# Side-chain substitutions in a minibinder against a Methylobacterium carrier domain

The starting design was a 67-residue minibinder that laid two helices against its target, a carrier domain-containing protein from Methylobacterium.

Target sequence: MPESSPPDVAARTASLVQGILAQKGIDRTPEADTILSEVGLTSLDLVNLMLAIEAEFDITIPASHLSPQSFRTLNTITEMVRAVRGTATLAA

Starting binder sequence: MSREERRRLEILKVEAERLIAAIKAKLRHPENFSEKNQRLLRRFLKKFKKKYERVKRELERDDLENN

A model of the two together, with the target as the first chain:
Amino acid sequence: MPESSPPDVAARTASLVQGILAQKGIDRTPEADTILSEVGLTSLDLVNLMLAIEAEFDITIPASHLSPQSFRTLNTITEMVRAVRGTATLAA
Amino acid sequence: MSREERRRLEILKVEAERLIAAIKAKLRHPENFSEKNQRLLRRFLKKFKKKYERVKRELERDDLENN
Repeated sequence: MPESSPPDVAARTASLVQGILAQKGIDRTPEADTILSEVGLTSLDLVNLMLAIEAEFDITIPASHLSPQSFRTLNTITEMVRAVRGTATLAA
Repeated sequence: MSREERRRLEILKVEAERLIAAIKAKLRHPENFSEKNQRLLRRFLKKFKKKYERVKRELERDDLENN
């Protein structure tokens, strides 16, 4: 029986955020519940992150989730991505 | 509306304003972005402007009702 480990939404999200922090010269690895604005992410960085999330997971973030609150931590982003992907799966 | 609902809308208004400004700043230099990302930025801008106008109208309606 073949098993594959699907890519972890949390791990992929963490990689995207860490890439933005590295570009800013911030040497931190945020934890799942670390408030991202407190580690140095600005509104400009948040927009970049929104672009990266849609590209990485091939999703369209609905207006209800397109807010700073959905991008507050790695956990909230992960929950949002899973919810959006779960809704798209049901619709298919 | 309740005091808590009004406070939440005021926060959303400020957050939408900040994101709209950030997207406009990026679009001043579209050469920094692929055509796909330019399209996505304009889509985000439209969504945040729509949210901002809805929240603004709700707050203005509440002000007129003096509740």

All structures and binding effects described here were computed with a model, not measured.

Along the binder's first helix, Glu15 rested on target Pro68, Leu19 on Leu46 and Pro68, Ala22 on Ser43 and Leu44, and Ile23 on Val47. Binder Lys26 lay across target Leu44 and Val47 and hydrogen-bonded to Asn48 and the Leu44 backbone.

On the second helix, Leu40 and Leu41 met target Leu51, and Arg43 formed a salt bridge with target Glu54. Binder Phe44 and Phe48 covered target Met50 and Leu66, with Phe44 also reaching Leu51 and Glu54. Binder Lys47 hydrogen-bonded to the target backbone at Ile61, and Lys51 did so at Ala63 and Leu66.

Each mutant was made from the template, meaning the best design up to that point. Substitutions always refer to the binder.

## The helices around target Val47 and Leu51

Predicted binding after I23Y/F44I was worse than that of the starting template. Ile23 had rested on target Val47, while Phe44 had spanned target Met50, Leu51, Glu54 and Leu66. The mutant could not be placed with confidence, so its contacts were unknown. Tyrosine may have crowded a site suited to isoleucine, or the smaller residue at 44 may have left nonpolar surface uncovered.

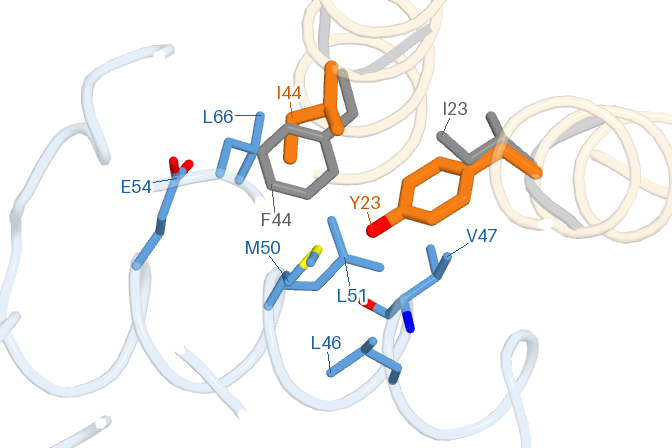
I23Y/F44I laid onto the template's pose, with old side chains in gray, new ones in orange and target residues, including Val47, Met50, Leu51 and Leu66, in blue. Throughout, dashed lines are the polar contacts of just the one model drawn; some don't hold up in repeat predictions, and the text doesn't count them.

After I23R/N37L, the binder showed a large loss in computed affinity. Asn37, on the second helix, had only grazed target Leu51, whereas Ile23 had made a hydrophobic contact with target Val47. No reliable pose emerged. Placing a charge against valine was a plausible cost, although the paired substitutions could not be judged separately.

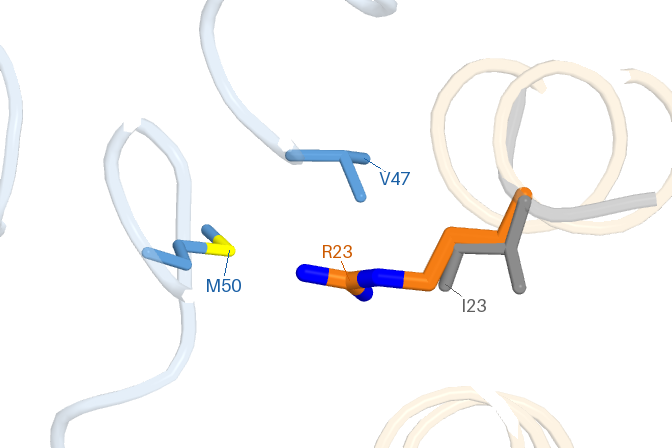
I23R superimposed on the template's pose beside target Val47 and Met50.

With N37R/L41M, predicted affinity for the target fell steeply. Both positions had faced target Leu51, Asn37 loosely and Leu41 in direct contact, and the mutant's placement was uncertain. Flexible methionine may have fitted less well than branched leucine, or arginine may have been unwelcome beside a nonpolar patch.

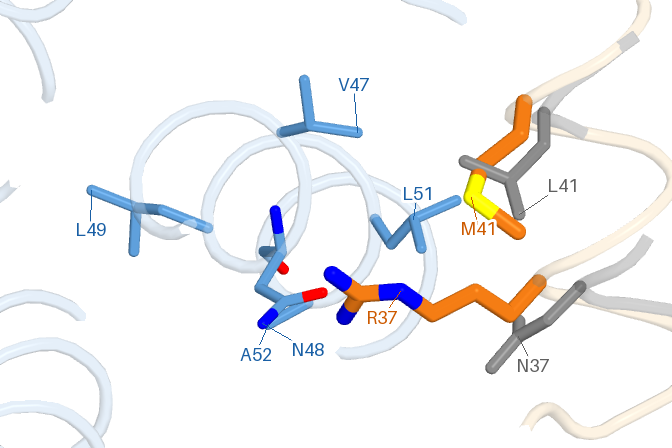
N37R/L41M overlaid on the template's pose near target Val47, Asn48 and Leu51.

The modelled affinity conferred by E15H/I23M trailed far behind that of the template. These first-helix positions had touched target Pro68 and Val47, respectively. The mutant gave up a negative charge at one and a rigid, branched shape at the other. Either could have mattered, and there was no dependable pose to distinguish them.

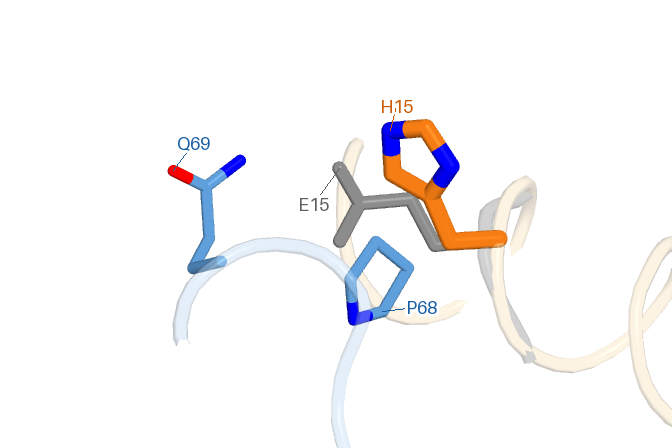
E15H laid onto the template's pose next to target Pro68 and Gln69.

## The flanks at target Ser43 and Glu54

Predicted binding after R18K was on par with that of the template, which was retained. Arg18, on the first helix, had merely brushed target Ser43, and lysine did the same. Exchanging one long, positive side chain for another at so marginal a contact apparently changed little.

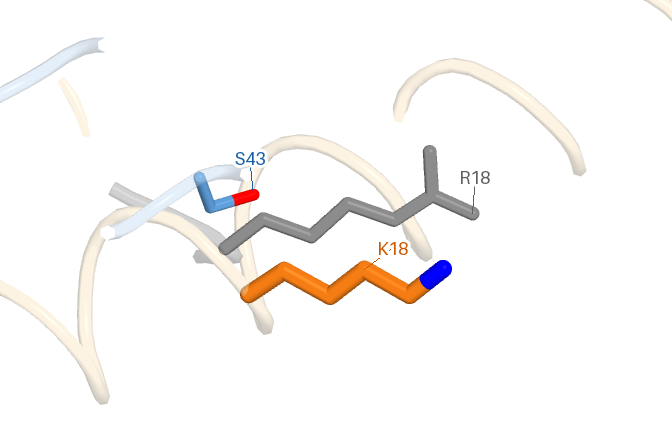
R18K beside target Ser43.

The L40E/R43Y mutant showed a large loss in modelled affinity. Leu40 had lain against target Leu51, and Arg43 had paired with target Glu54. The new contacts could not be established, but the chemistry suggested a mismatch. Glutamate brought negative charge to a hydrophobic contact near an acidic target residue, while tyrosine removed the positive charge that had complemented that acid.

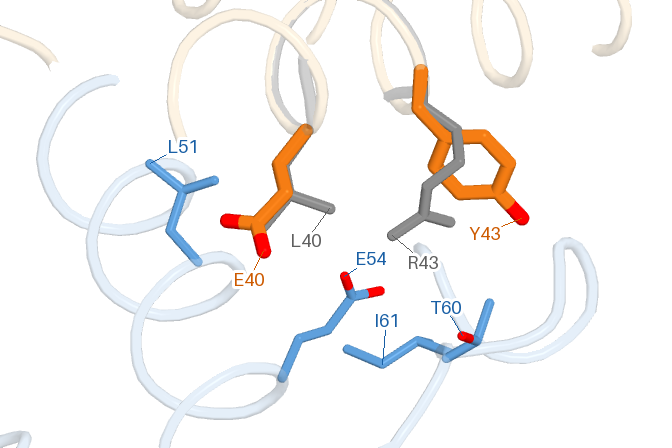
L40E/R43Y overlaid on the template's pose with target Leu51, Glu54, Thr60 and Ile61.

With R18G/L40I, predicted affinity rose sharply, and this mutant became the template. Gly18 remained only just in touch with target Ser43, and Ile40 met target Leu51 as leucine had, so these contacts did not explain the gain. Isoleucine branches closer to the backbone and may have fitted Leu51 more snugly, or removing the long side chain at 18 may have let the first helix settle. Neither substitution was tested alone, and both were carried forward.

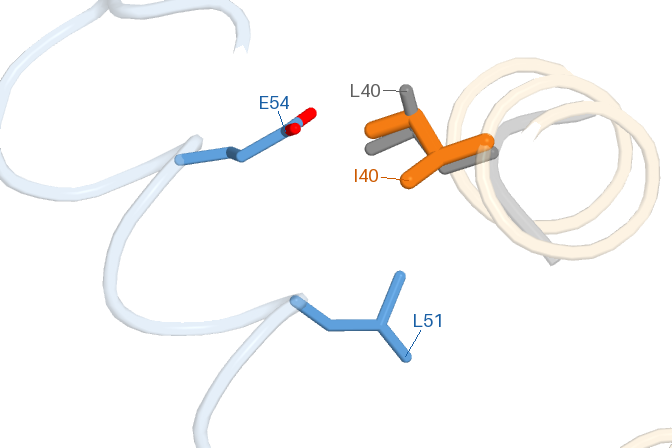
L40I beside target Leu51 and Glu54.

## The surface around target Pro68

The computed affinity conferred by K51F exceeded that of the template. By this stage binder Lys51 no longer made its original backbone hydrogen bonds and only skimmed target Leu66 and Ser67. Phenylalanine settled against target Ser67 and Pro68. Elsewhere, binder Leu12 gained contact with target Pro68 and Gln69, and Leu19 with target Met50. Aromatic rings often pack well against proline, which probably made better use of this site than a loosely engaged charge. K51F joined the template.

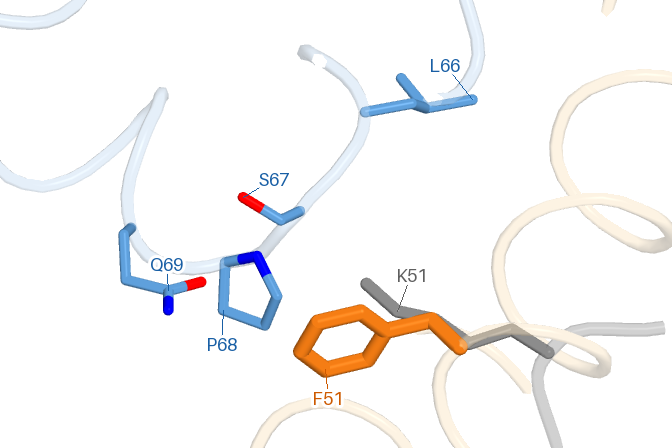
K51F with target Leu66, Ser67, Pro68 and Gln69.

Predicted binding after F48K/F51S was far worse than that of the template. Phe48 had covered target Met50, Leu66 and Ser67, and Phe51 had extended that cover to Pro68. With both rings replaced by polar side chains, the model found no convincing arrangement. The likely cause was the loss of a continuous hydrophobic face on the second helix.

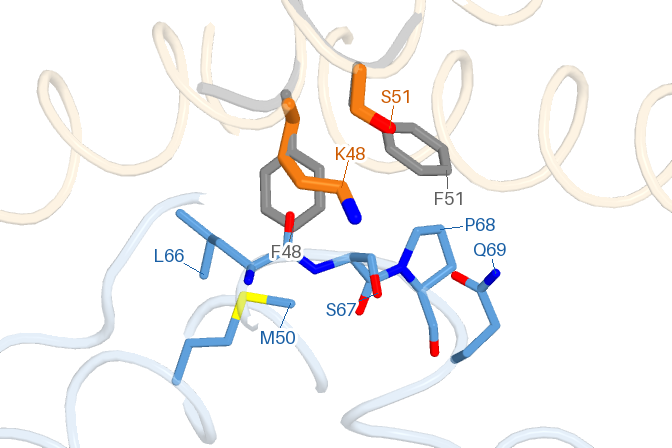
F48K/F51S laid onto the template's pose over target Met50, Leu66, Ser67 and Pro68.

After A16M/G18Y, the binder showed a large drop in computed affinity. Met16 leaned on target Pro68, which alanine had scarcely reached, while Tyr18 engaged target Ser43 no more than glycine had. Meanwhile binder Leu12 lost target Gln69, Phe48 lost Ser67, and Phe51 lost Pro68. The added bulk on the first helix seemed to disturb existing packing, so a new local contact came with losses elsewhere.

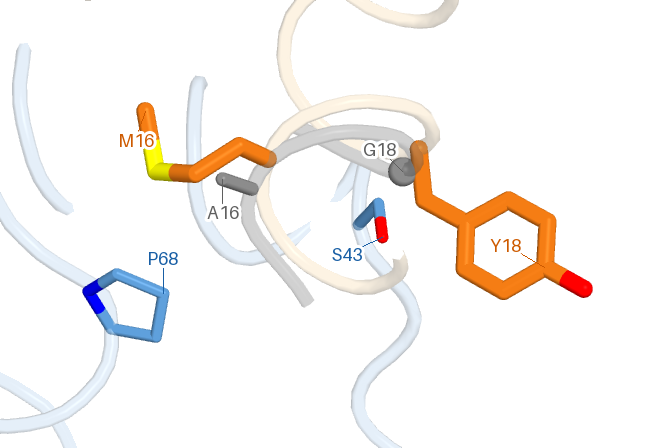
A16M/G18Y near target Ser43 and Pro68.

With E15Q, predicted affinity decreased greatly. Glutamine rested on target Pro68 just as glutamate had, so packing did not account for the result. The two side chains are nearly the same size but differ in charge. A reasonable inference was that the acid mattered, perhaps through attraction to the nearby target Arg72.

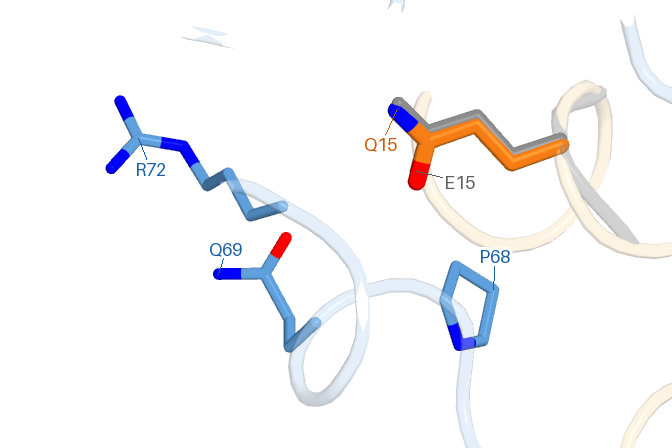
E15Q with target Pro68, Gln69 and Arg72.

## The central patch and its borders

The modelled affinity of A22Y/F48L fell far short of the template's. Ala22 had sat against target Ser43 and Leu44, and Phe48 against target Met50, Leu66 and Ser67. No trustworthy pose was obtained. Tyrosine may have been too large for the space alanine occupied, and leucine, though still hydrophobic, may have lacked the reach of the ring.

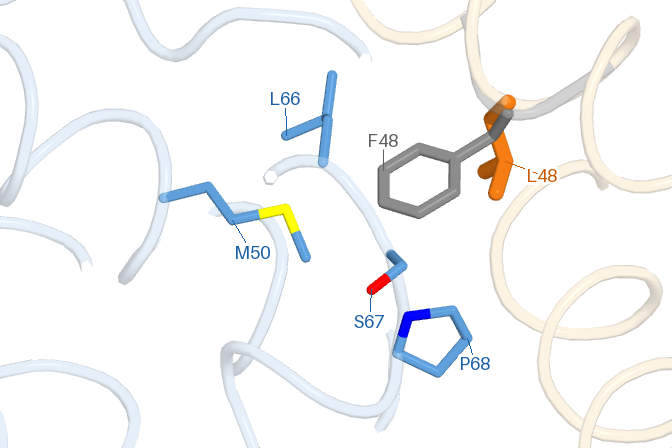
F48L superimposed on the template's pose by target Met50, Leu66, Ser67 and Pro68.

Binding after I23L/R43V was predicted to be much weaker than the template's. Ile23 had contacted target Val47, while Arg43 had both paired with target Glu54 and hydrogen-bonded to the backbone of target Ile61. The mutant's position was unresolved, but a valine side chain can supply neither polar interaction. The altered branching at 23 might also have contributed.

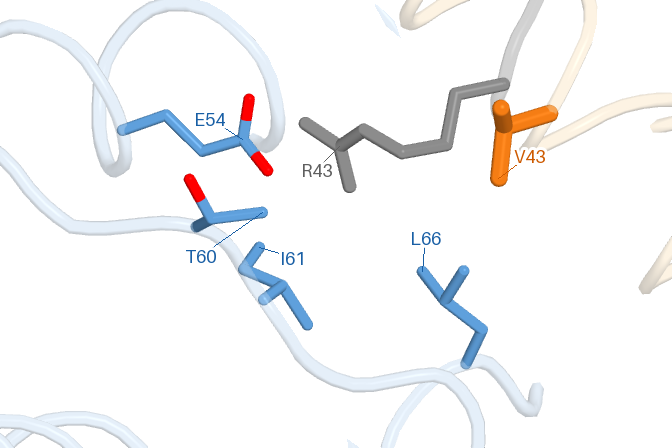
R43V near target Glu54, Thr60, Ile61 and Leu66.

After L41F, the binder showed a large loss in predicted affinity. Leu41 had touched target Leu51, and phenylalanine kept that contact while also reaching Val47. However, binder Leu19 parted from target Pro68, Phe51 left target Ser67, and Arg43 lost its hydrogen bond to the target's Ile61 backbone. The larger ring probably acted as a wedge, shifting the binder enough to weaken distant contacts.

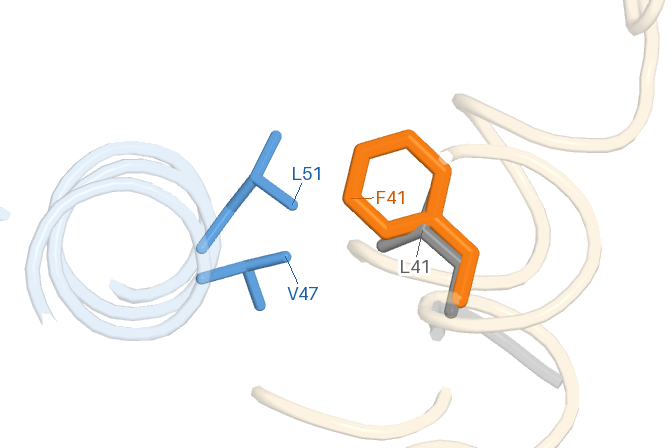
L41F against target Val47 and Leu51.

## The rim near target Arg72 and the adjoining hydrophobic face

With E15F, computed affinity dropped steeply. Where glutamate had rested on target Pro68, phenylalanine spread over Leu46, Ser67 and Pro68. At the same time binder Leu12 lost target Gln69, and Leu19 lost target Met50 and Pro68. Crowding may have played a part, but the similarly poor prediction for glutamine pointed to the missing negative charge as a shared cause.

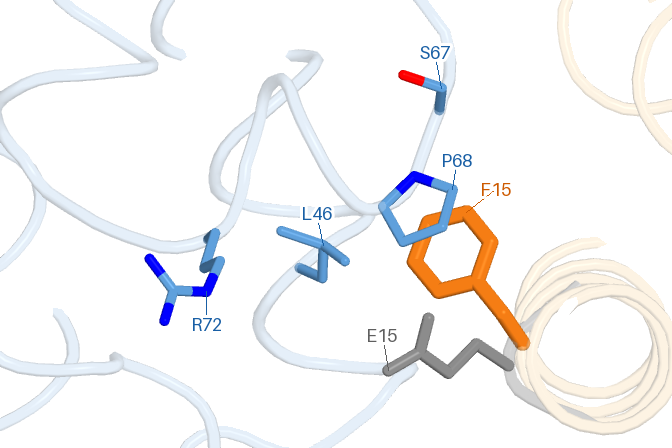
E15F among target Leu46, Ser67, Pro68 and Arg72.

The predicted affinity conferred by L12S roughly equalled that of the template, so Leu12 was kept. On the first helix, leucine had lain against target Pro68 and Gln69. Serine instead hydrogen-bonded to target Arg72, and binder Phe48 gained contact with target Pro68. The new interactions apparently offset the lost packing, suggesting that this position could accept either chemistry.

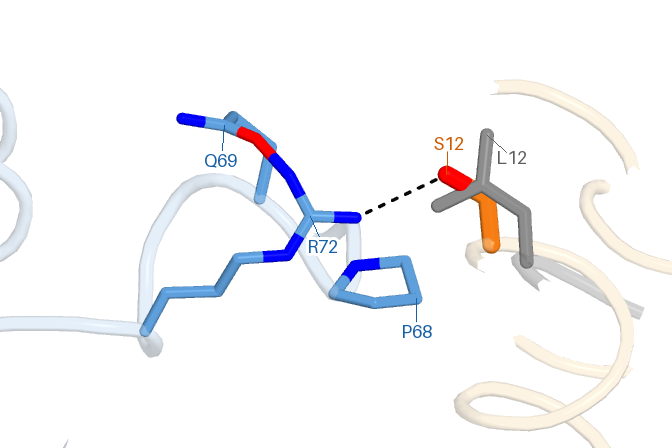
L12S beside target Pro68, Gln69 and Arg72.

Modelled binding after F33R/F48S was far poorer than that of the template. Phe33, in a binder loop, had made only glancing contact with target Leu51, whereas Phe48 had covered target Met50, Leu66 and Ser67. The mutant could not be positioned reliably. Losing the ring at 48 seemed the likelier cause, in line with the other mutants there, though an effect on the loop could not be excluded.

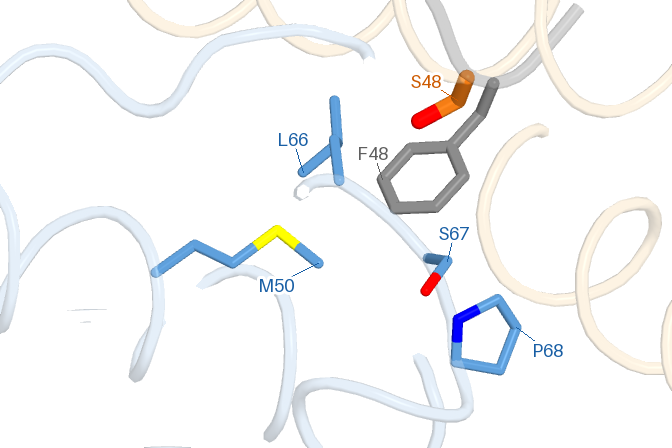
F48S overlaid on the template's pose with target Met50, Leu66, Ser67 and Pro68.

After R8E/K26M, the binder showed a gain in predicted affinity, and both substitutions were kept. Arg8, on the first helix, had no consistent target partner, but glutamate formed a salt bridge with target Arg72. Met26 preserved lysine's packing against target Leu44 and Val47 while giving up the hydrogen bond to Asn48, and binder Phe48 gained target Pro68. The benefit could have come from complementing Arg72, from setting an uncharged side chain on a nonpolar surface, or from both.

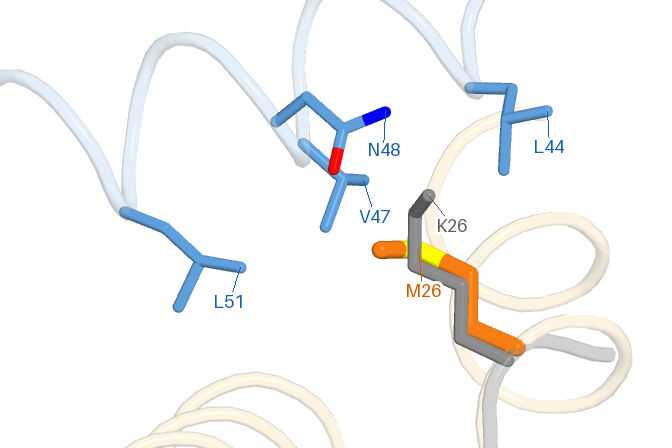
K26M with target Leu44, Val47, Asn48 and Leu51.

## The interface as a whole

The best design of the series carried R8E/R18G/K26M/L40I/K51F. Its predicted binding was far better than that of the starting design, and its interface was modelled with confidence.

Final binder sequence: MSREERRELEILKVEAEGLIAAIKAMLRHPENFSEKNQRILRRFLKKFKKFYERVKRELERDDLENN

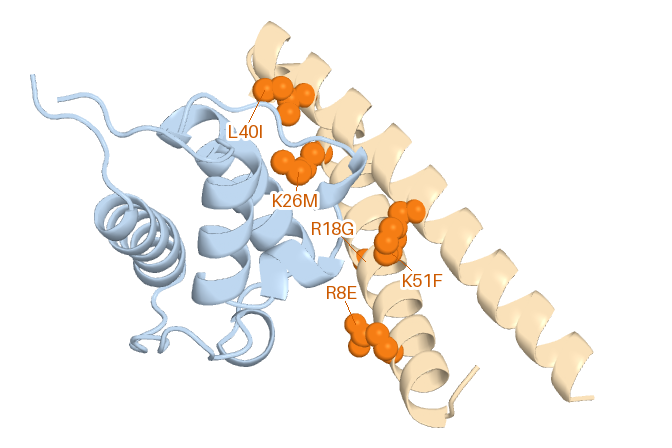
The whole final complex, with the target in pale blue, the binder in pale orange and the side chains that differ from the start as orange spheres.

The predictions favored a closely fitted hydrophobic face. On the binder's second helix, this meant aromatic rings at 44, 48 and 51 over the target surface running from Met50 and Leu66 to Pro68, with branched aliphatic Ile40 and Leu41 against target Leu51. On the first helix, it meant Leu19 between target Ser43, Met50 and Pro68, a small Ala22 beside target Ser43 and Leu44, and nonpolar Ile23 and Met26 on target Val47. Many of these preferences rested on paired substitutions, and Leu19 was never varied.

Around that face, the predictions favored complementary charges: binder Arg43 for target Glu54, and acids at binder positions 8 and 15, both of which formed salt bridges with target Arg72 in the final model. Binder position 12 accepted leucine or serine, and position 18 needed no side chain at all. The changes to avoid were neutralizing Glu15 or Arg43, putting polar or smaller residues in place of the central rings, and adding bulk at 41 or, less certainly, at 16, 18, 22 and 23. A larger side chain that touched more of the target was disfavored when it cost other binder residues their contacts.